Q: The target is YycN, a putative N-acetyltransferase from Acidithiobacillus, and the binder is a nanobody. Here are the sequences, with residues numbered sequentially along each chain.

Target: MIDPIHKISYVAMPAEYISSFTAALIKHHSTQLRQAMNCSEEMAQLITMQQIQELQKKKHEPSHQYLVAAQWQRDIIGGAWYYAPPKQVAILQWLMIEPAFQGQGHGKRLLAHVIAQSCSAESVGLALHVFIANHKSVSLYEGMGFSDVGKEMYLTW

Starting nanobody: QVQLVETGGGLVQAGGSLRLSCVASGGSSDWIPLGWFRQAPGKERDFVAGIGYFTDNKYYQDSVKGRFTISRDNAKNTVYLQMNSLKPEDTAVYYCKASRAGPGSDGDFITVWGRGTLVTVSS

Backbone model:
Amino acid sequence: MIDPIHKISYVAMPAEYISSFTAALIKHHSTQLRQAMNCSEEMAQLITMQQIQELQKKKHEPSHQYLVAAQWQRDIIGGAWYYAPPKQVAILQWLMIEPAFQGQGHGKRLLAHVIAQSCSAESVGLALHVFIANHKSVSLYEGMGFSDVGKEMYLTW
Amino acid sequence: QVQLVETGGGLVQAGGSLRLSCVASGGSSDWIPLGWFRQAPGKERDFVAGIGYFTDNKYYQDSVKGRFTISRDNAKNTVYLQMNSLKPEDTAVYYCKASRAGPGSDGDFITVWGRGTLVTVSS
Repeated sequence: MIDPIHKISYVAMPAEYISSFTAALIKHHSTQLRQAMNCSEEMAQLITMQQIQELQKKKHEPSHQYLVAAQWQRDIIGGAWYYAPPKQVAILQWLMIEPAFQGQGHGKRLLAHVIAQSCSAESVGLALHVFIANHKSVSLYEGMGFSDVGKEMYLTW
Repeated sequence: QVQLVETGGGLVQAGGSLRLSCVASGGSSDWIPLGWFRQAPGKERDFVAGIGYFTDNKYYQDSVKGRFTISRDNAKNTVYLQMNSLKPEDTAVYYCKASRAGPGSDGDFITVWGRGTLVTVSS
């Protein structure tokens, strides 16, 4: 029924894209943080780098980190970084679909893949962070069954 | 604030070539021109060619594969569309599209369009 040449496959992120995928993560996160905190770009980048360093410092089992790419017709069109240890809640660190392929459900399908892989790895759930101003993503996650568990609140001066 | 300036459109005979350029200037340095679209009279705006944000892969509509080539110069924040073997059905207003990281969703982008440049291919 579905043409195999046009089907999405999920593969390890090719090494040539890892650096640029990471740079995109830093740029997107700092942009959203700047807007959420109403702070300078310099401050948002410093906070973003500190948060990434804390995530790296708190990794307990490097063998459960996954960097997956979505592939369509031999083209990489997106990727996700997630941590999926057994007997713990998995964490989606980053997910991105190339702008040319957005609006076609590829992000939802990639997230569904991460959920399935986390379940296969015997994780007990999947957690993520989303900025509250990111209404489109919040709606997508709620539609997939995610629920709020808390708020992160800031006071700056 | 950000402005996309397309150049290179014009009138050309079938079989001819044109090179379109689009420069993003003004506004935040985060705006990156990555794609070309076109709109013929009475039709919707159609994708022509694009470059990936993190992959740098080049994507083409089937009808232009082998005839059009997209490229970019990061130092000049410019995207190009080399159009060869032009046909009358390529007649359209060509629009540049730039993207930057947006606040609207994880990995989502916001976009801005240029004013367009007219390409007319006569038979």

How does the starting design sit?

A: Everything said here about structure or binding comes from computer prediction, not from measurement. In the model, CDR2 does much of the work. Its Phe54 lies in a mostly greasy patch of the target that includes Tyr17, Phe21, Ile76 and Met96. Thr55 hydrogen-bonds to the target's Glu98, and Tyr59 rests on Asp75 and Phe101. From CDR3, Phe109 covers His28, Met96 and Pro99, while Asp108 forms a salt bridge with Lys136. In CDR1, Asp30 pairs with Lys27.

Q: Take Ser99Ala with Pro103Arg, both in CDR3. Does the binder attach to the target better than before?

A: No, it is predicted to attach less well, so the working design stays as it is. The old side chains make only light contact, Ser99 with the target's Pro99, and Pro103 with Gln32, Gln35, Ala133 and Asn134. The model no longer places the variant reliably. Arginine is much bulkier than proline and carries a charge, which may disturb this edge, but the contacts don't settle the cause.

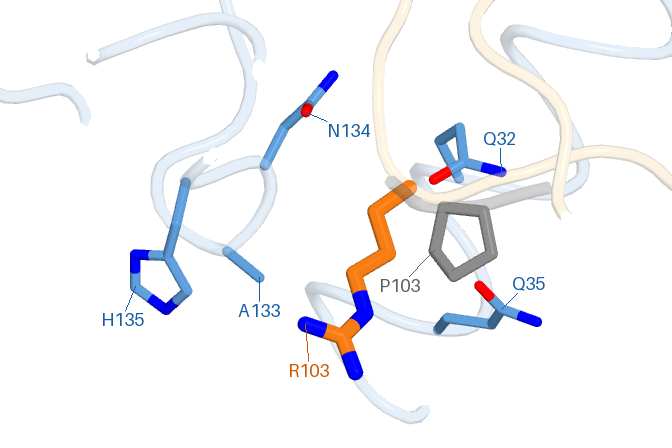
Pro103Arg in close-up, with the old side chain in gray, the new one in orange, and target residues Gln32, Gln35, Ala133, Asn134 and His135 in blue. Only one of the repeated predictions is pictured each time, with dashes for its possible hydrogen bonds; some don't hold up in repeat predictions, and the text doesn't count them.

Q: Now CDR2, with Tyr53Lys and Asn57Phe together. What would you expect them to do to the strength of binding?

A: Probably weaken it, so neither is kept. In the working design, Tyr53 lies against the target's Ala24, Met96 and Pro99, and its backbone hydrogen-bonds to Glu98. Asn57 hydrogen-bonds to Tyr17. The variant has no dependable predicted pose. A likely reason is that lysine puts a charge where tyrosine met mostly apolar side chains, while phenylalanine's side chain cannot replace asparagine's hydrogen bond.

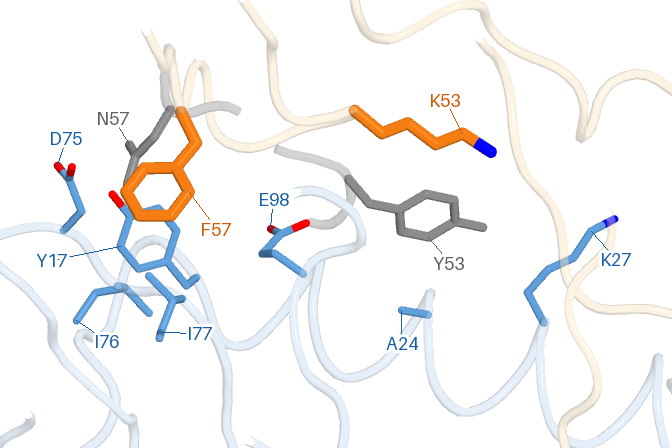
Tyr53Lys and Asn57Phe, laid onto the earlier design's pose, near target residues Tyr17, Ala24, Lys27, Ile76 and Glu98.

Q: Would Thr55Lys in CDR2 plus Phe109Gln in CDR3 make the binder better?

A: Probably not; it looks worse, and the working design is unchanged. Thr55 touches the target's Tyr17 and Ile76 and hydrogen-bonds to Glu98, while Phe109 covers His28, Met96 and Pro99. Neither set of contacts can be read with confidence in the variant. Glutamine gives up an aromatic surface, which may be part of the loss, but the two substitutions can't be separated.

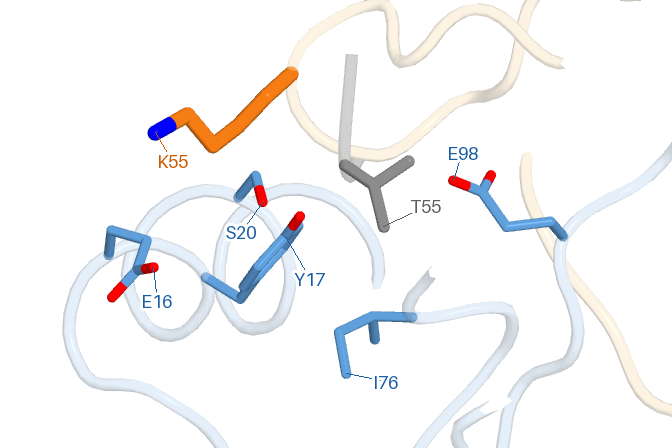
Thr55Lys in close-up, with target residues Glu16, Tyr17, Ser20, Ile76 and Glu98.

Q: Where does a design with Phe54Asn and Phe109Thr stand relative to the working design?

A: Roughly level with it in predicted binding, so it isn't carried forward. That is surprising, because Asn54 gives up the whole greasy patch and only grazes the target's Lys27. Thr109 keeps just a backbone hydrogen bond to Lys136. The binder shifts, though, and its Leu34, Phe37 and Phe47 pick up the target's Pro99, Gln104 and Trp72. Those gains may offset the losses.

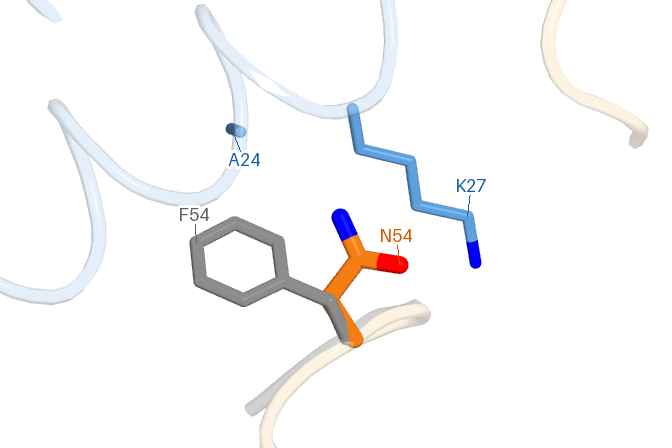
Phe54Asn beside target residues Ala24 and Lys27, with the old binder laid onto the new pose.

Q: Next, two acidic substitutions in CDR3, Ala101Glu and Asp108Glu. Can I order them without worrying about losing binding?

A: Yes, binding should improve, and the predicted gain is large. Both become part of the working design. Ala101 only touched the target's His28, whereas Glu101 hydrogen-bonds to Thr31. Glu108 lies along Lys136, in place of aspartate's salt bridge. The binder also shifts, so that Phe47 meets Trp72 and Phe101, while Asp30 loses Lys27. Acidic side chains plausibly suit an area containing Lys27 and Lys136, but this design doesn't show which glutamate matters more.

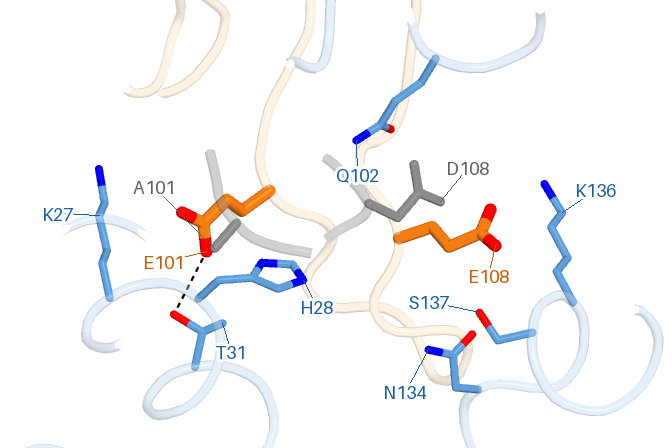
Ala101Glu and Asp108Glu near target residues Lys27, His28, Thr31, Asn134 and Lys136.

Q: From that new working design, try Phe54Leu with Phe109Ile. Does the binder attach better?

A: No, it is predicted to attach far less well, and both substitutions are dropped. Phe54 now touches the target's Ala24, Met96, Glu98 and Pro99, and Phe109 touches His28, Pro99 and Gln102. The variant has no trustworthy pose. Both replacements are greasy but lack an aromatic ring, so lost aromatic surface is a possible cause, at one position or both.

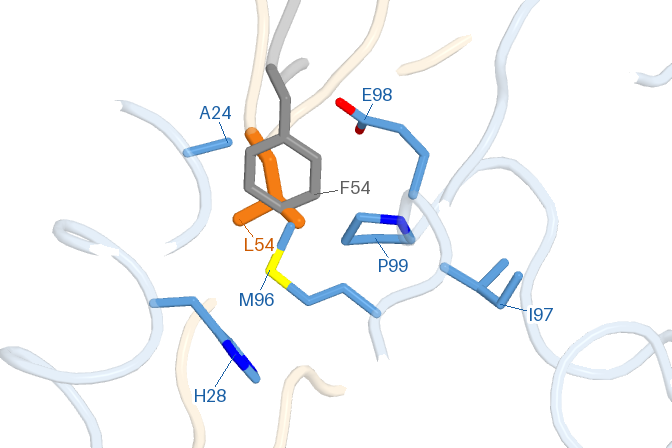
Phe54Leu in close-up, with target residues Ala24, His28, Met96, Glu98 and Pro99.

Q: What about Gly52Arg in CDR2 with Asp106Ile in CDR3? What should they do to binding strength?

A: Probably weaken it, and severely, so the working design stands. Arg52 does gain a salt bridge with the target's Asp75, where Gly52 had only brushed Glu98. Asp106 gives up its backbone hydrogen bonds to Ala133 and Asn134, and Ile106 lands on Leu95, Leu140 and Tyr141 instead. The whole binding pose is different. One new salt bridge evidently doesn't make up for that, though the contacts don't say which substitution causes the move.

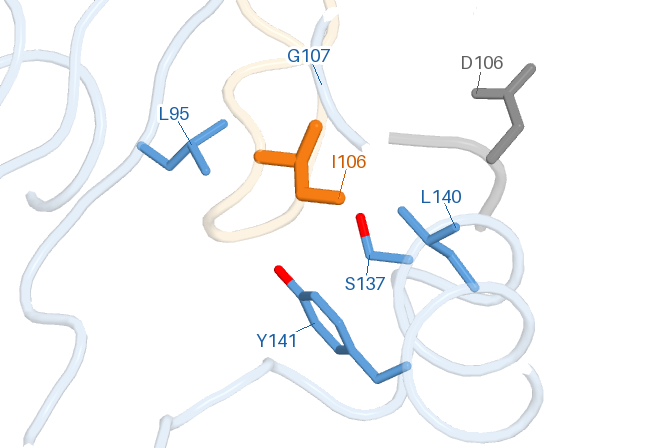
Asp106Ile near target residues Leu95, Gly107, Ser137, Leu140 and Tyr141, with the old binder laid onto the new pose.

Q: Would Asp106Glu and Glu108Asp, two swaps between acids in CDR3, make the binder better?

A: Probably not; predicted binding looks unchanged, and the working design keeps Asp106 and Glu108. Glu106 only grazes the target's Asn134, losing the backbone hydrogen bonds seen before. Asp108 lightly touches His28 and Asn134 rather than lying on Lys136. Since charge is preserved at both positions, a small effect is reasonable.

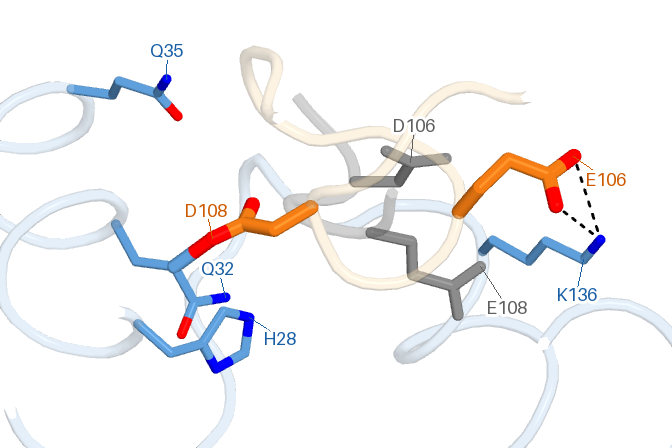
Asp106Glu and Glu108Asp near target residues His28, Gln32, Gln35 and Lys136, with the old binder laid onto the new pose.

Q: Where does Tyr53Leu with Glu101Leu stand?

A: Far behind the working design in predicted binding, so neither is adopted. Tyr53 had touched the target's Pro99, with a backbone hydrogen bond to Glu98, and Glu101 had hydrogen-bonded to Thr31. The variant's pose is unreliable. Leucine's side chain cannot hydrogen-bond, so losing Glu101 may well hurt, but this pair alone can't prove it.

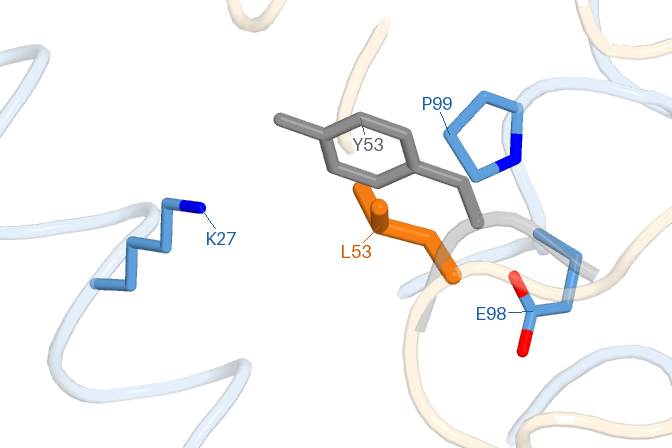
Tyr53Leu in close-up, with target residues Lys27, Glu98 and Pro99.

Q: Can I order Ser105Gly with Asp106Ile, again in CDR3, without worrying?

A: Yes, binding should hold about steady, though with no gain to justify a change to the working design. Ser105 only skimmed the target's Ala133, Asn134 and His135, and Gly105 makes a backbone hydrogen bond to His28. Ile106 swaps aspartate's contacts for Trp94. Because Asp106Ile is tolerated here, Gly52Arg becomes the likelier culprit in the earlier failed pair.

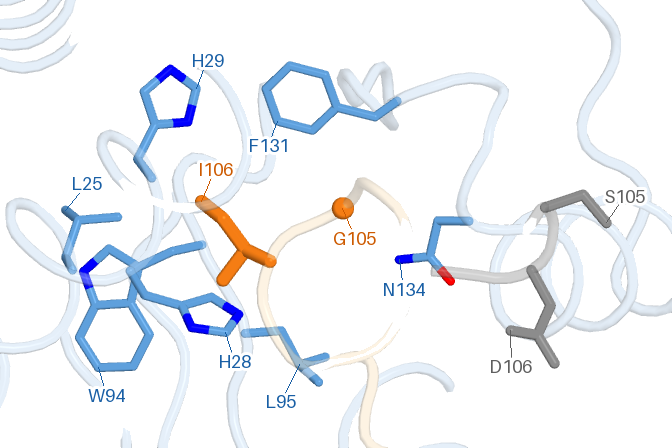
Ser105Gly and Asp106Ile near target residues Leu25, His28, Trp94, Phe131 and Asn134, with the old binder laid onto the new pose.

Q: Suppose CDR3 takes Glu101Ser and Phe109Leu. Does the binder attach better?

A: No, much less well by prediction, and the working design is kept. Glu101's hydrogen bond to the target's Thr31 and Phe109's contacts with His28, Pro99 and Gln102 can no longer be placed with confidence. Serine removes a negative charge and leucine removes an aromatic ring. Either could be responsible.

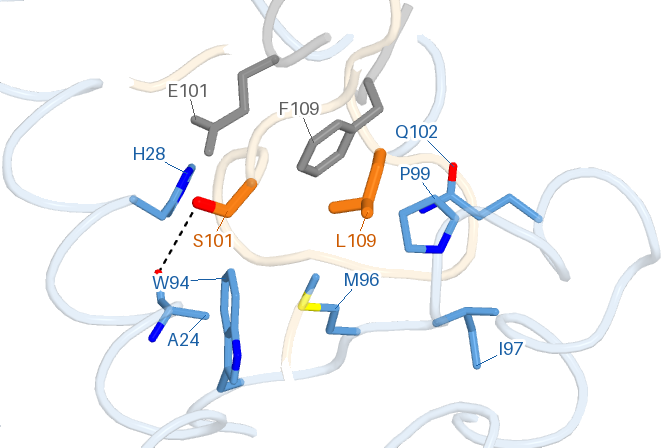
Glu101Ser and Phe109Leu near target residues His28, Trp94, Met96, Pro99 and Gln102.

Q: What would Tyr59His in CDR2 and Gly104Tyr in CDR3 do to binding strength?

A: Probably weaken it, so both are set aside. Tyr59 spans the target's Asp75, Ile76, Ile77 and Phe101, and its side chain hydrogen-bonds to the backbone of Ile76. His59 keeps Asp75 and Phe101 but loses both isoleucines. Tyr104 gains contact with Ala133. The smaller, more polar histidine probably covers the greasy surface less well, though Gly104Tyr may contribute.

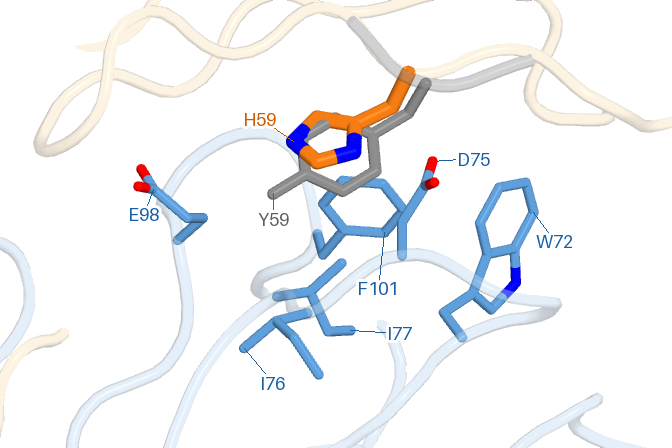
Tyr59His in close-up, with target residues Trp72, Asp75, Ile76, Ile77 and Phe101.

Q: Would Phe54Ile in CDR2 with Glu108Leu in CDR3 make the binder better?

A: Probably, yes, and both enter the working design. Ile54 reaches the target's Ser20 and Phe21 while keeping Ala24, Met96 and the backbone hydrogen bond to Glu98. Leu108 leaves Lys136 and only skims His28 and Gln102. Elsewhere, Glu101 gains a salt bridge with Lys27. Isoleucine's compact, greasy side chain seems to suit this patch, but the credit can't be divided with confidence.

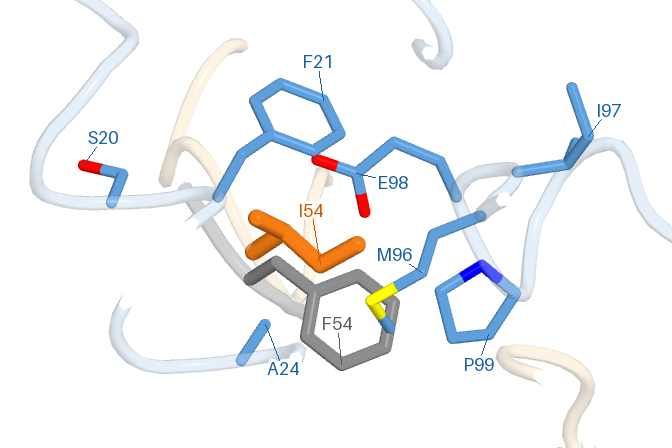
Phe54Ile in close-up, with target residues Ser20, Phe21, Ala24, Met96 and Glu98.

Q: Building on that, where does Tyr53Leu with Leu108Asp stand?

A: Ahead of the working design in predicted binding, so it takes over. Leu53 keeps the contact with the target's Pro99 and the backbone hydrogen bond to Glu98, giving up only a hydrogen bond to Lys27. Asp108, the starting residue restored, lightly touches His28, Asn134, Lys136 and Ser137. An acid near Lys136 makes sense by charge. As Tyr53Leu is accepted here, the loss of Glu101 looks the likelier problem in its earlier pairing, although the backgrounds differ.

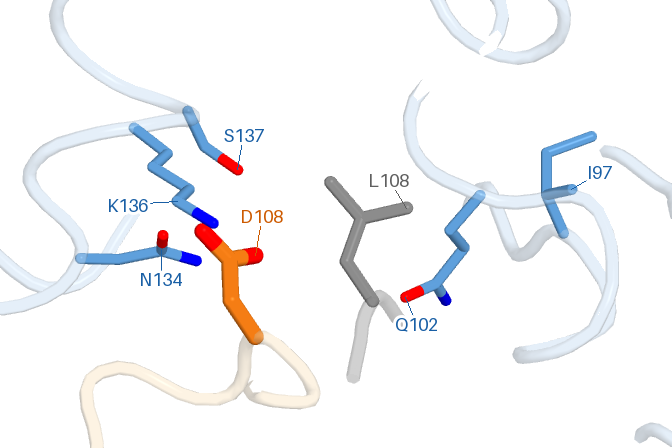
Leu108Asp in close-up, with target residues Ile97, Gln102, Asn134, Lys136 and Ser137.

Q: In CDR1, can I order Trp31Tyr and Ile32Thr without worrying?

A: Yes, binding should hold about steady, but the working design gains nothing and stays as it is. Neither residue has a lasting contact with the target, before or after, which fits the flat result.

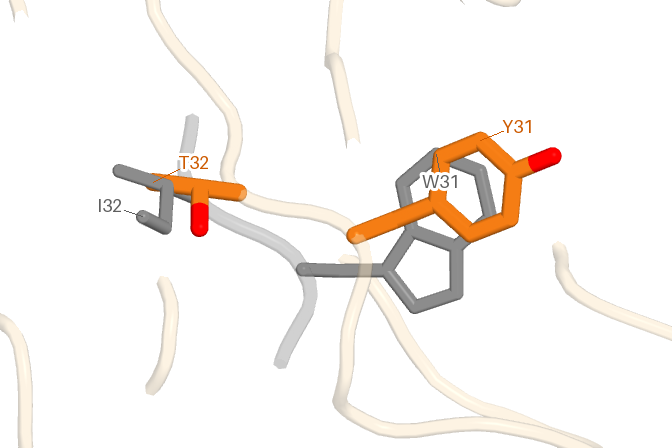
Trp31Tyr and Ile32Thr in close-up, with no target residue close enough to be drawn.

Q: And Tyr59Thr in CDR2 with Phe109Tyr in CDR3: does the binder attach better?

A: No, it is predicted to attach far less well, and neither is carried forward. Thr59 touches the target's Trp72, Asp75 and Phe101 but loses Ile76 and Ile77. Tyr109 keeps Pro99 and loses Gln102, and the backbone hydrogen bond from Asp62 to Gln73 disappears. Threonine is probably too small to cover what Tyr59 covers, though Phe109Tyr may share the blame.

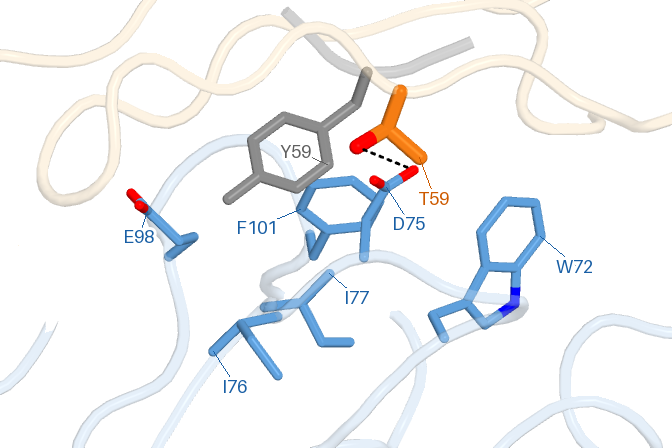
Tyr59Thr in close-up, with target residues Trp72, Asp75, Ile76, Ile77 and Phe101.

Q: Which design is the overall best, then?

A: The one carrying Tyr53Leu, Phe54Ile and Ala101Glu, with Asp108 as at the start. It is predicted to bind far better than the starting design, and its modelled interface is confident.

Final nanobody: QVQLVETGGGLVQAGGSLRLSCVASGGSSDWIPLGWFRQAPGKERDFVAGIGLITDNKYYQDSVKGRFTISRDNAKNTVYLQMNSLKPEDTAVYYCKASREGPGSDGDFITVWGRGTLVTVSS

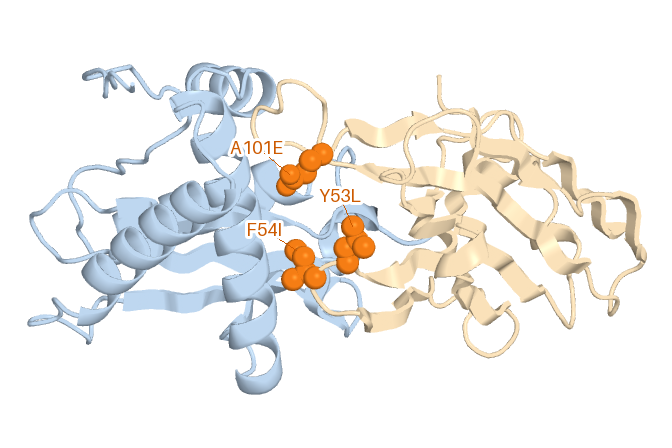
The whole final complex, with the target in pale blue, the binder in pale orange, and side chains that differ from the start shown as orange spheres.

Q: What does this target want from a binder?

A: The predictions favor a greasy CDR2 centered on the target's Phe21, Ala24, Met96 and Pro99. Position 54 does well with isoleucine, and position 53 accepts leucine, while lysine at 53 appears only in a losing pair. Thr55 is worth keeping for its hydrogen bonds to Glu98. At 59, a large aromatic that can also hydrogen-bond looks best: histidine and threonine both sit in weaker designs, each with a partner.

In CDR3, glutamate at 101 is favored, near Thr31 and Lys27, and both designs that remove it fall far behind. Phe109 is best left alone, since no replacement, even tyrosine, appears in an improved design, though none was tested by itself. Position 108 is more forgiving, with aspartate a sound choice near Lys136. Position 106 also tolerates change.

Avoid arginine at 52, despite its appealing salt bridge with Asp75, and be wary of it at 103. Changes at 31 and 32, away from the target, are expected to matter little.